Designing a nanobody against a Pseudomonas fibronectin type-III domain-containing protein

The target is a fibronectin type-III domain-containing protein from Pseudomonas.

Target sequence: MKHDEADKATTIPNAPRRLSQAGQSQYTIILAWQISDNVRPDQIAGHTFKVTAVATGQPQFVPATQVKPDGRGWYQHEIGVSGGSRPVYFNVQVRAQASNGEYGPFCPVVVCNTSS

Starting nanobody, numbered sequentially along the chain: EVQLVESGGGLVQPGGSLTLSCAASGFTIKDLNMAWYRQAPGKKRELVAGITSGGGTDYMDSVKGRFTISRDNAKNSVYLQMNSLRAEDTAVYYCATASTNDDDPRLWENYIVLWGQGTLVTVSS

Computed backbone of the complex, before any changes:
């Protein structure tokens, strides 16, 4: 008896939704988001952020592979960033990674800041 | 320096028109949600109009059909065309951007990351 290998097909997650800055400190930003409705949390291997400093345009990719959603479907992650005595601004996007390792697309950019 | 700067406010008679402008500097708005808020003396700041990065717009009920929000990404600017102005439109108008890509502008006020300085609009005979 053969198992149907088509049942192992991995759904590529669409871009995460509702990416929002949930908090910050002088050297951190805290992001909250939801996954797309085309996938469930158990189909996601992790997430990767693209964090681009506004002043320099320099991008940084930050994995978030062990983050689990809360009971309302929200994911949250704190990212360490360069900071200082004045707020520093970053363009931030996130994408989900399917269980087979393939990435979905990045969501639209949000702008985030540190506190002073 | 990252900032939003509003201009175009002034004194106008009821029934008149004004165009407000908001110029962003130090960052690029083309991928961001942008909004106009206003605050009348003694009142809470309220959303007037929002425009998503994709160009979708939404308006508070009292300004629908009279106000139009638009964006010009090449000029890194957002505009508010205000027609058929009324005394109750008197307020300081603020340009803002929110740190969320949720498309529901009613949620954006909890995530405002940058406010402009404001521009005063006075509607008086």
């Amino acid at each position: 008896m053969k198992h149907d290998e088509a049942d192992k097909a991995t759904t590529i997650p669409n871009a995460p939704r509702r990416l929002s800055q949930a908090g910050q400190s002088q050297y951190t930003i805290i992001l909250a988001w939801q996954i797309s409705d085309n996938v469930r949390p158990d189909q996601i291997a992790g997430h990767t952020f693209k964090v681009t400093a506004v002043a320099t345009g320099q991008p940084q990719f930050v994995p978030a592979t062990q983050v689990k959603p809360d009971g309302r479907g929200w994911y949250q992650h704190e990212i360490g960033v360069s900071g200082g005595s004045r707020p520093v601004y970053f363009n931030v996007q996130v994408r989900a990674q399917a269980s087979n390792g393939e990435y979905g697309p990045f969501c639209p950019v949000v702008v985030c800041n540190t506190s002073s | 320096e990252v900032q939003l700067v509003e201009s175009g406010g002034g004194l106008v008679q009821p029934g008149g028109s004004l165009t407000l402008s908001c110029a962003a500097s130090g960052f690029t708005i083309k991928d961001l949600n942008m909004a106009w808020y206003r605050q009348a003396p003694g009142k809470k700041r309220e959303l007037v109009a929002g425009i998503t990065s994709g160009g979708g717009t939404d308006y508070m009920d009292s300004v629908k059909g009279r106000f139009t929000i638009s964006r010009d990404n090449a000029k890194n600017s957002v505009y508010l065309q205000m027609n058929s102005l009324r005394a109750e439109d008197t307020a300081v108008y603020y340009c803002a951007t929110a740190s969320t890509n949720d498309d529901d502008p009613r949620l954006w006020e909890n995530y405002i990351v940058l406010w402009g300085q404001g521009t005063l609009v006075t509607v008086s005979s």

None of these binders has been made or tested; their structures and binding effects are all computed predictions.

1. What does Asp31Tyr, in the binder's CDR1 loop, do to the complex? Result: Predicted affinity decreases sharply. Asp31 rests against Val109 in a target loop, whereas the tyrosine mutant cannot be placed reliably on the target. The aromatic ring may suit this spot less well than a short acidic side chain. The starting nanobody remains the working design.

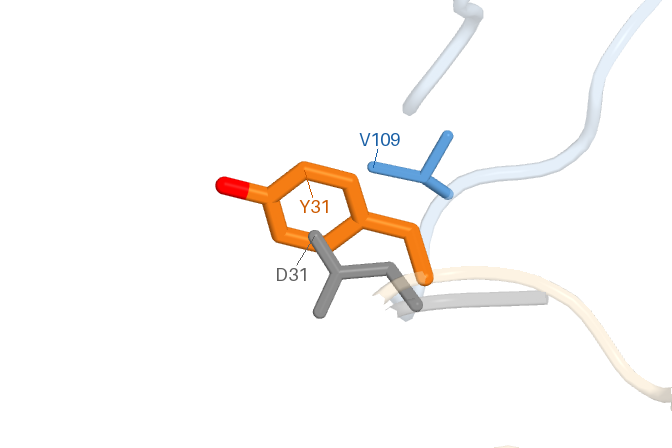
Asp31Tyr laid onto the earlier pose beside target Val109, with the old side chain gray, the new one orange and the target blue. Dashes in these pictures mark polar contacts in a single prediction; the discussion ignores those that don't recur across predictions.

2. How does the binder respond to Val113Phe in its CDR3 loop? Result: The modelled interface deteriorates. Valine lies against target Asn113, while phenylalanine meets target Tyr89 and Val111 instead, and binder Ser99 gains contact with target Gln21. The new hydrophobic contacts apparently do not make up for the smaller residue's fit, and valine stays.

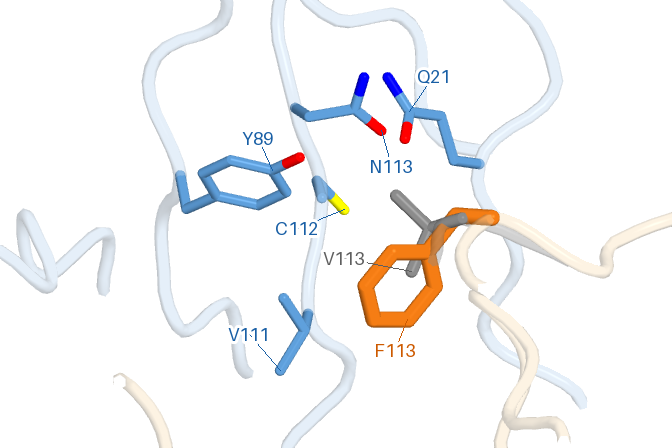
Val113Phe with target Gln21, Tyr89, Val111, Cys112 and Asn113.

3. What follows from Asn101Ile in the binder's CDR3? Result: The change is predicted to destabilize the complex severely. The asparagine side chain hydrogen-bonds to the backbone of target Arg18, Leu19 and Pro108, all in loops. Asn101 also pairs its own backbone with target Leu19 and nestles against that residue and target Val110. With isoleucine, no dependable binding arrangement emerges, probably because a hydrocarbon cannot replace the amide's hydrogen bonds.

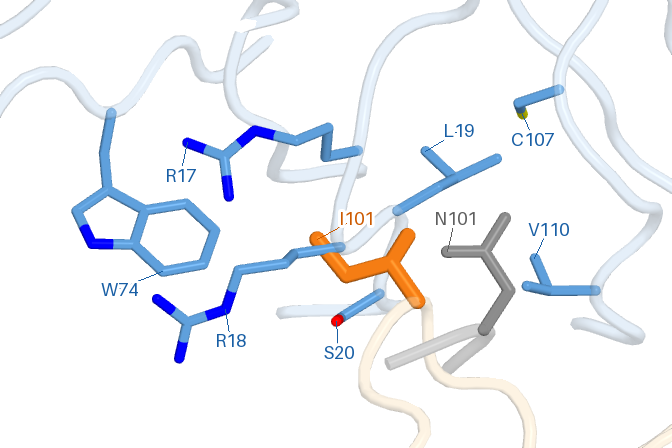
Asn101Ile laid onto the earlier pose, among target residues including Arg18, Leu19 and Val110.

4. How does Thr100Phe, one position earlier in the binder, fare? Result: There is a large decrease in predicted affinity. Threonine hydrogen-bonds to the backbone of target Leu19 and to target Ser20, against which it also sits. The mutant's position on the target is uncertain. Phenylalanine removes the hydroxyl and adds considerable bulk, and either could be responsible.

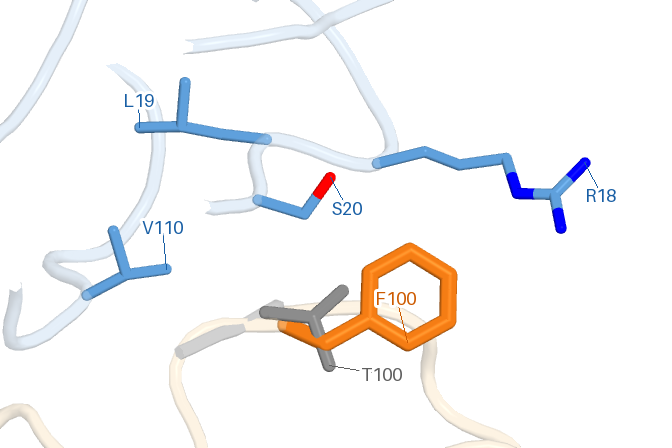
Thr100Phe with target Arg18, Leu19, Ser20 and Val110.

5. What happens when Asp102Gly removes a side chain from the binder's CDR3? Result: The modelled interface deteriorates greatly. Aspartate lies against target Arg18 and forms a salt bridge with it, while glycine hardly reaches the arginine. Losing the charge pair is a likely cause, and a more flexible loop may add to the cost.

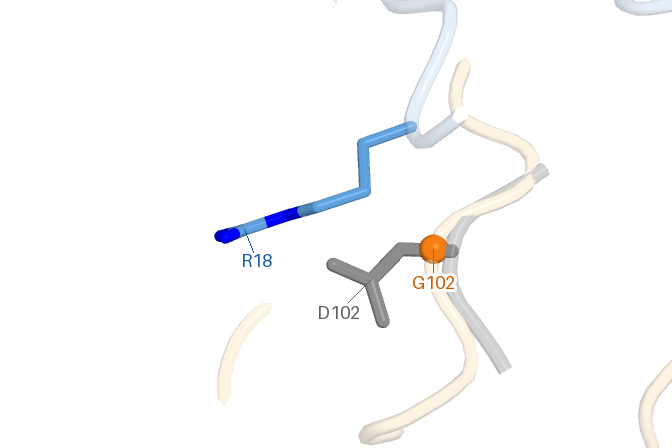
Asp102Gly beside target Arg18.

6. What is the effect of Ser99Phe in the binder's CDR3? Result: Predicted affinity decreases steeply. Ser99 links to the target's strands, bonding backbone to backbone with Gln21 and offering its hydroxyl to the backbone of Val111. The mutant has no trustworthy modelled placement. Where the main chains approach so closely, there is probably no room for a ring.

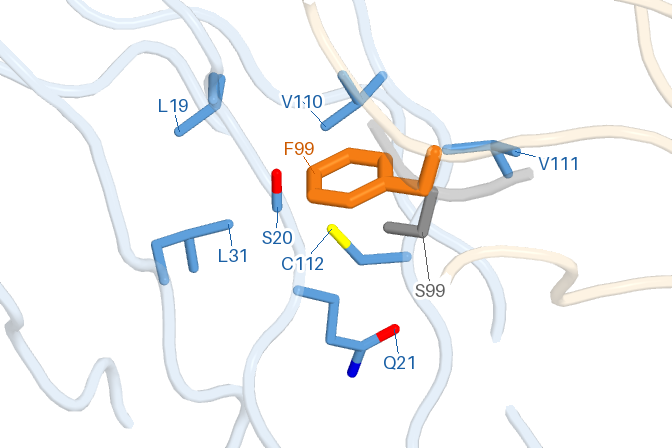
Ser99Phe laid onto the earlier pose, among target residues including Gln21, Val110 and Val111.

7. How does Tyr111Gly, further along the binder's CDR3, affect binding? Result: It is predicted to destabilize the complex strongly. Tyrosine covers Ser20 and Gln21 on a target strand, and with glycine the binding geometry becomes uncertain. The cause could be the lost surface contact or the extra backbone freedom that glycine brings; this mutant does not separate them.

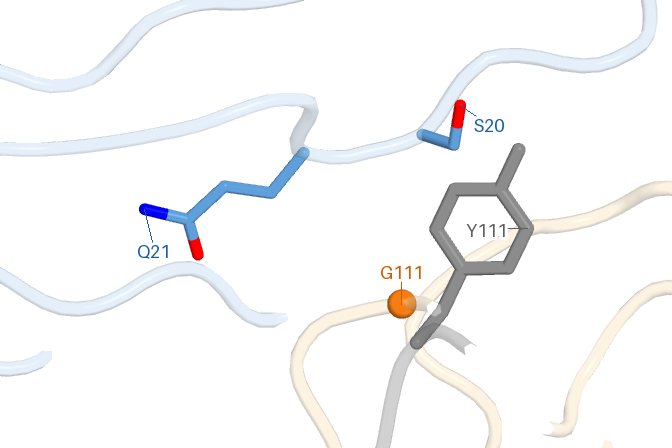
Tyr111Gly with target Ser20 and Gln21.

8. What does an aromatic residue do in place of the binder's acid, in Asp102Tyr? Result: Predicted affinity decreases. Tyrosine keeps contact with target Arg18 and reaches target Trp74, but the salt bridge is gone. Elsewhere, binder Asn101 and Val113 gain packing against target Arg18 and Val111 respectively, while binder Tyr111 loses target Gln21. Taken with the glycine mutant, this suggests that packing only partly substitutes for the negative charge. The working design is still the starting sequence.

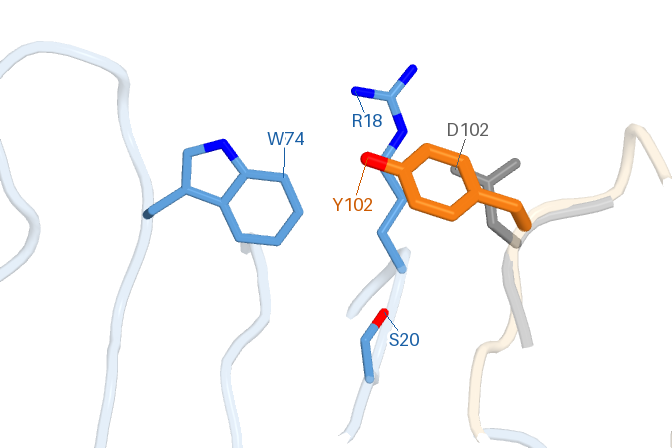
Asp102Tyr with target Arg18, Ser20 and Trp74.

9. What comes of Leu107Ile, which moves a side-chain branch in the binder's CDR3? Result: Predicted affinity increases. Leucine only grazes target Arg18, and isoleucine has no consistent contact with the target, so the contacts do not explain the gain. Branching nearer the backbone might favor a useful loop shape. Ile107 enters the working design.

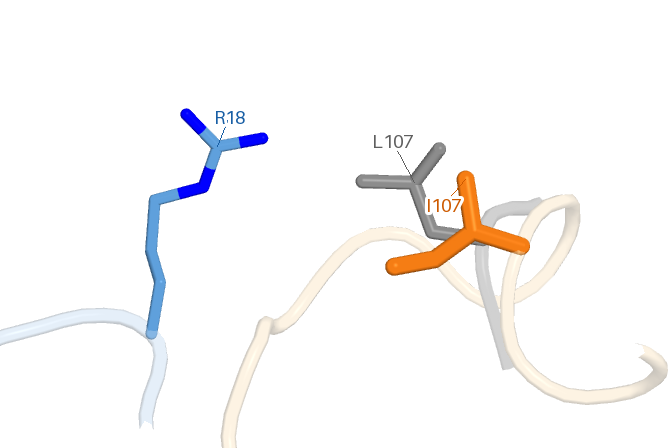
Leu107Ile near target Arg18.

10. How does the binder fare without a hydroxyl, in Ser99Ala? Result: Predicted affinity is essentially unchanged. In the working design, the serine side chain hydrogen-bonds to target Gln21 and to the backbone of target Val111. Alanine gives up these bonds but keeps the backbone pairing with Gln21, and binder Leu32 gains contact with target Val110. Small size seems to matter more than the hydroxyl. Ser99 is retained.

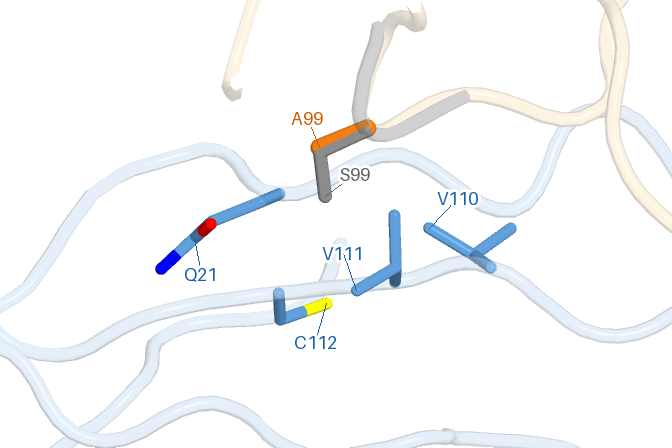
Ser99Ala with target Gln21, Val110, Val111 and Cys112.

11. What does Asp31Tyr do in a binder that carries Ile107? Result: The modelled interface deteriorates. Here both aspartate and tyrosine merely brush target Val109, so the contacts offer no clear reason for the difference. The working design keeps Asp31.

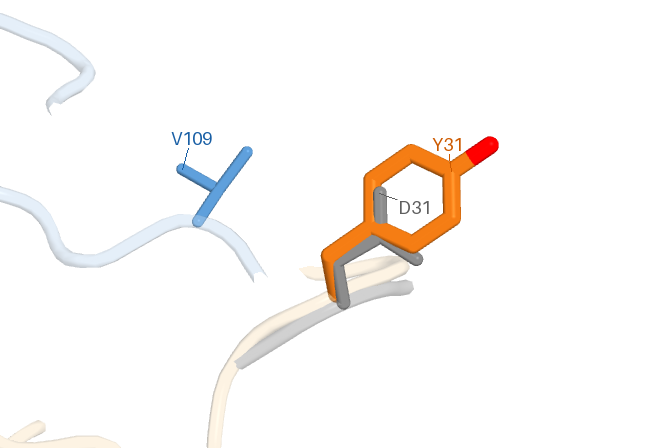
Asp31Tyr beside target Val109.

12. How does Ile107Tyr alter the binder's performance? Result: This change is predicted to destabilize the complex. Tyrosine makes marginal contact with target Arg18, where isoleucine has no steady partner. Binder Leu32 gains contact with target Val110, but binder Ser99 loses its side-chain hydrogen bond to target Gln21. Leucine and tyrosine both fare worse than isoleucine while scarcely engaging the target, which points to an indirect role for this position.

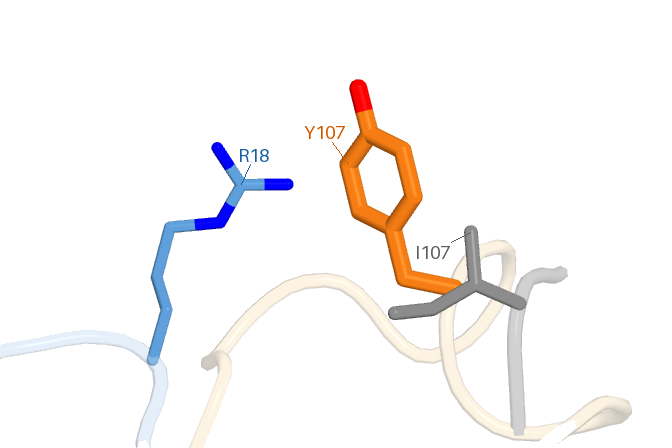
Ile107Tyr near target Arg18.

13. What happens with Thr100Val, which swaps a binder hydroxyl for a methyl group? Result: A severe deterioration of the modelled interface follows. Valine has nearly the shape of threonine, yet the mutant finds no well-defined position on the target. Since bulk cannot readily explain this, threonine's hydrogen bonds to target Leu19 and Ser20 are probably what both valine and phenylalanine lack.

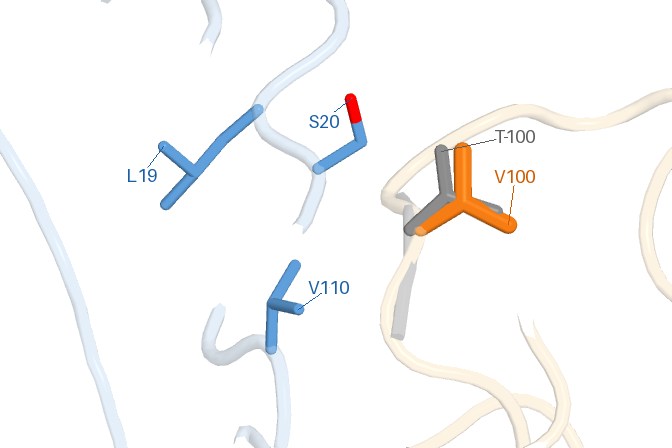
Thr100Val with target Leu19, Ser20 and Val110.

14. What is the effect of Leu32Pro in the binder's CDR1? Result: The modelled interface improves. Leucine leans on target Val111, whereas proline only skims target Val109 and Val111. Its neighbors engage more, however: binder Phe27 meets target Val111, and binder Asp31 touches target Pro108 and hydrogen-bonds to the backbone of target Val109. Binder Ser99 loses its side-chain bonds to target Gln21 and Val111. Proline restricts the backbone and may hold CDR1 in a better-fitting shape. Pro32 joins Ile107 in the working design.

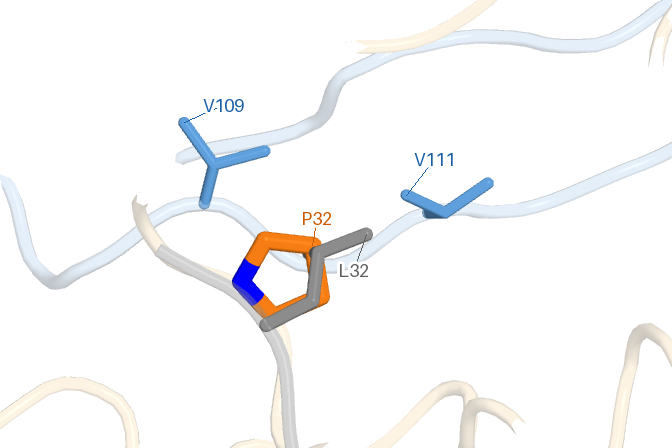
Leu32Pro with target Val109 and Val111.

15. How does Asp31Tyr behave next to the binder's new proline? Result: Predicted affinity decreases. Tyrosine still lies against target Val109, but loses aspartate's hydrogen bond to that residue's backbone and its contact with target Pro108. Binder Phe27 and Ser53 also lose touch with target Val111 and Pro108 respectively, although binder Ser99 regains its bond to the Val111 backbone. Aspartate is preferred in each setting tried, even without that hydrogen bond to Val109, so its compact size may also count.

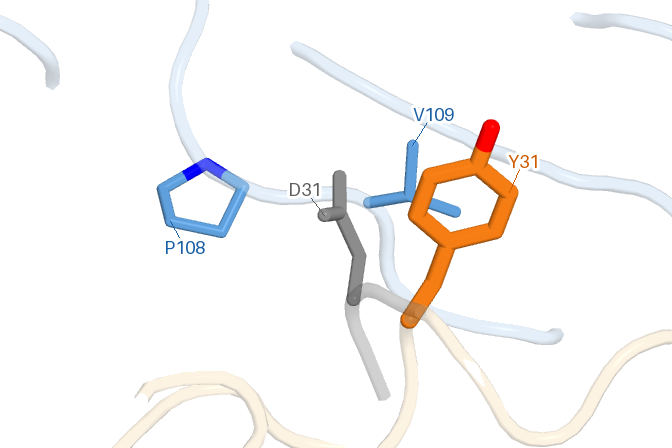
Asp31Tyr with target Pro108 and Val109.

16. What does Val113Phe do in the binder carrying Pro32 and Ile107? Result: The ring is predicted to destabilize the complex. Valine now contacts target Val111 and Asn113; phenylalanine keeps Val111 but trades Asn113 for target Tyr89. Binder Phe27 loses contact with target Val111, while binder Ser99 recovers its bond to that residue's backbone. As before, this strand surface appears to suit the smaller side chain, and valine stays.

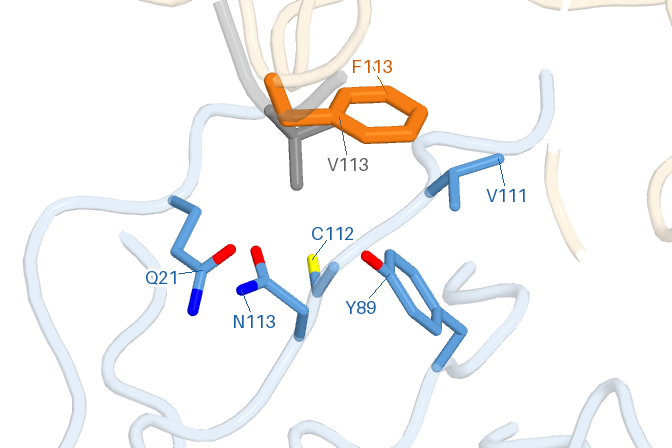
Val113Phe among target Gln21, Tyr89, Val111, Cys112 and Asn113.

17. What follows when Tyr111Asn puts a small amide into the binder's CDR3? Result: The change is predicted to stabilize the complex. Asparagine barely reaches target Ser20 and Gln21, which tyrosine covers, and binder Phe27 and Asp31 lose contact with target Val111 and Pro108 respectively. These losses do not account for the gain. The ring is evidently dispensable here, so glycine's earlier cost may reflect loop flexibility. Asn111 is carried into the working design.

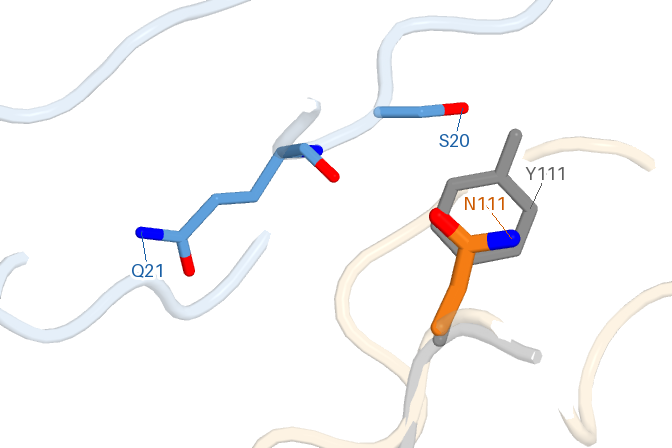
Tyr111Asn with target Ser20 and Gln21.

18. How does the binder respond to a polar ring, in Ser99His? Result: Predicted affinity decreases greatly. Serine at this stage holds target Gln21 through its backbone alone, and the histidine mutant has no reliable bound arrangement. With alanine tolerated and both rings heavily penalized, crowding is the likeliest explanation. Ser99 stays.

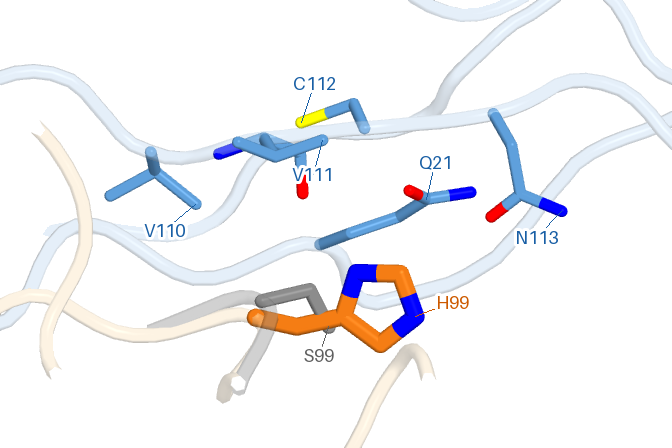
Ser99His with target Gln21, Val110, Val111, Cys112 and Asn113.

The best design overall combines Leu32Pro, Leu107Ile and Tyr111Asn. Its interface is modelled with confidence, and its predicted affinity shows a large increase over the starting nanobody.

Final sequence: EVQLVESGGGLVQPGGSLTLSCAASGFTIKDPNMAWYRQAPGKKRELVAGITSGGGTDYMDSVKGRFTISRDNAKNSVYLQMNSLRAEDTAVYYCATASTNDDDPRIWENNIVLWGQGTLVTVSS

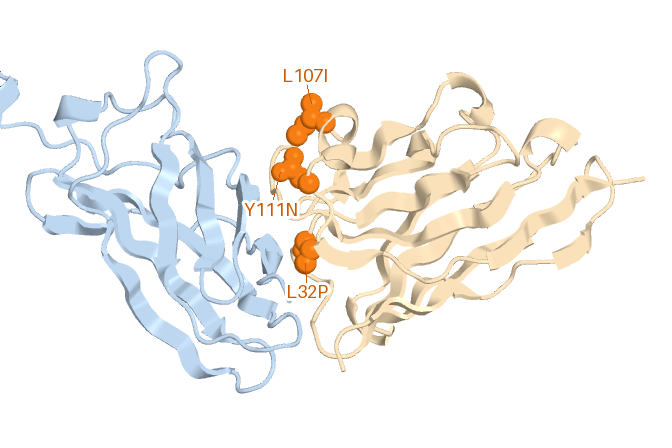
The whole final complex, with the target pale blue, the binder pale orange and the side chains changed by Leu32Pro, Leu107Ile and Tyr111Asn as orange spheres.

Against this target, the predictions favor a binder whose CDR3 residues 99 to 102 run closely along target Arg18 to Gln21. Binder position 99 needs a small side chain, serine or alanine, with its backbone paired to target Gln21. Binder Thr100 supplies a hydroxyl for target Leu19 and Ser20, Asn101 an amide for the backbone of the target's loops, and Asp102 a negative charge for target Arg18.

Beside this polar core lies a largely hydrophobic patch. In the final model, binder Val113 fits against target Tyr89, Val111, Cys112 and Asn113, binder Pro32 and Thr97 rest on target Val111, and the binder's framework residue Val2 meets target Tyr89. Binder Asp31 hydrogen-bonds to the backbone of target Val109. The favored changes, proline at 32, isoleucine at 107 and asparagine at 111, make little direct contact and may work by shaping the binder's loops.

The predictions argue against rings at binder positions 31, 99, 107 and 113, nonpolar replacements at 100 and 101, loss of the charge at 102, and glycine at 111.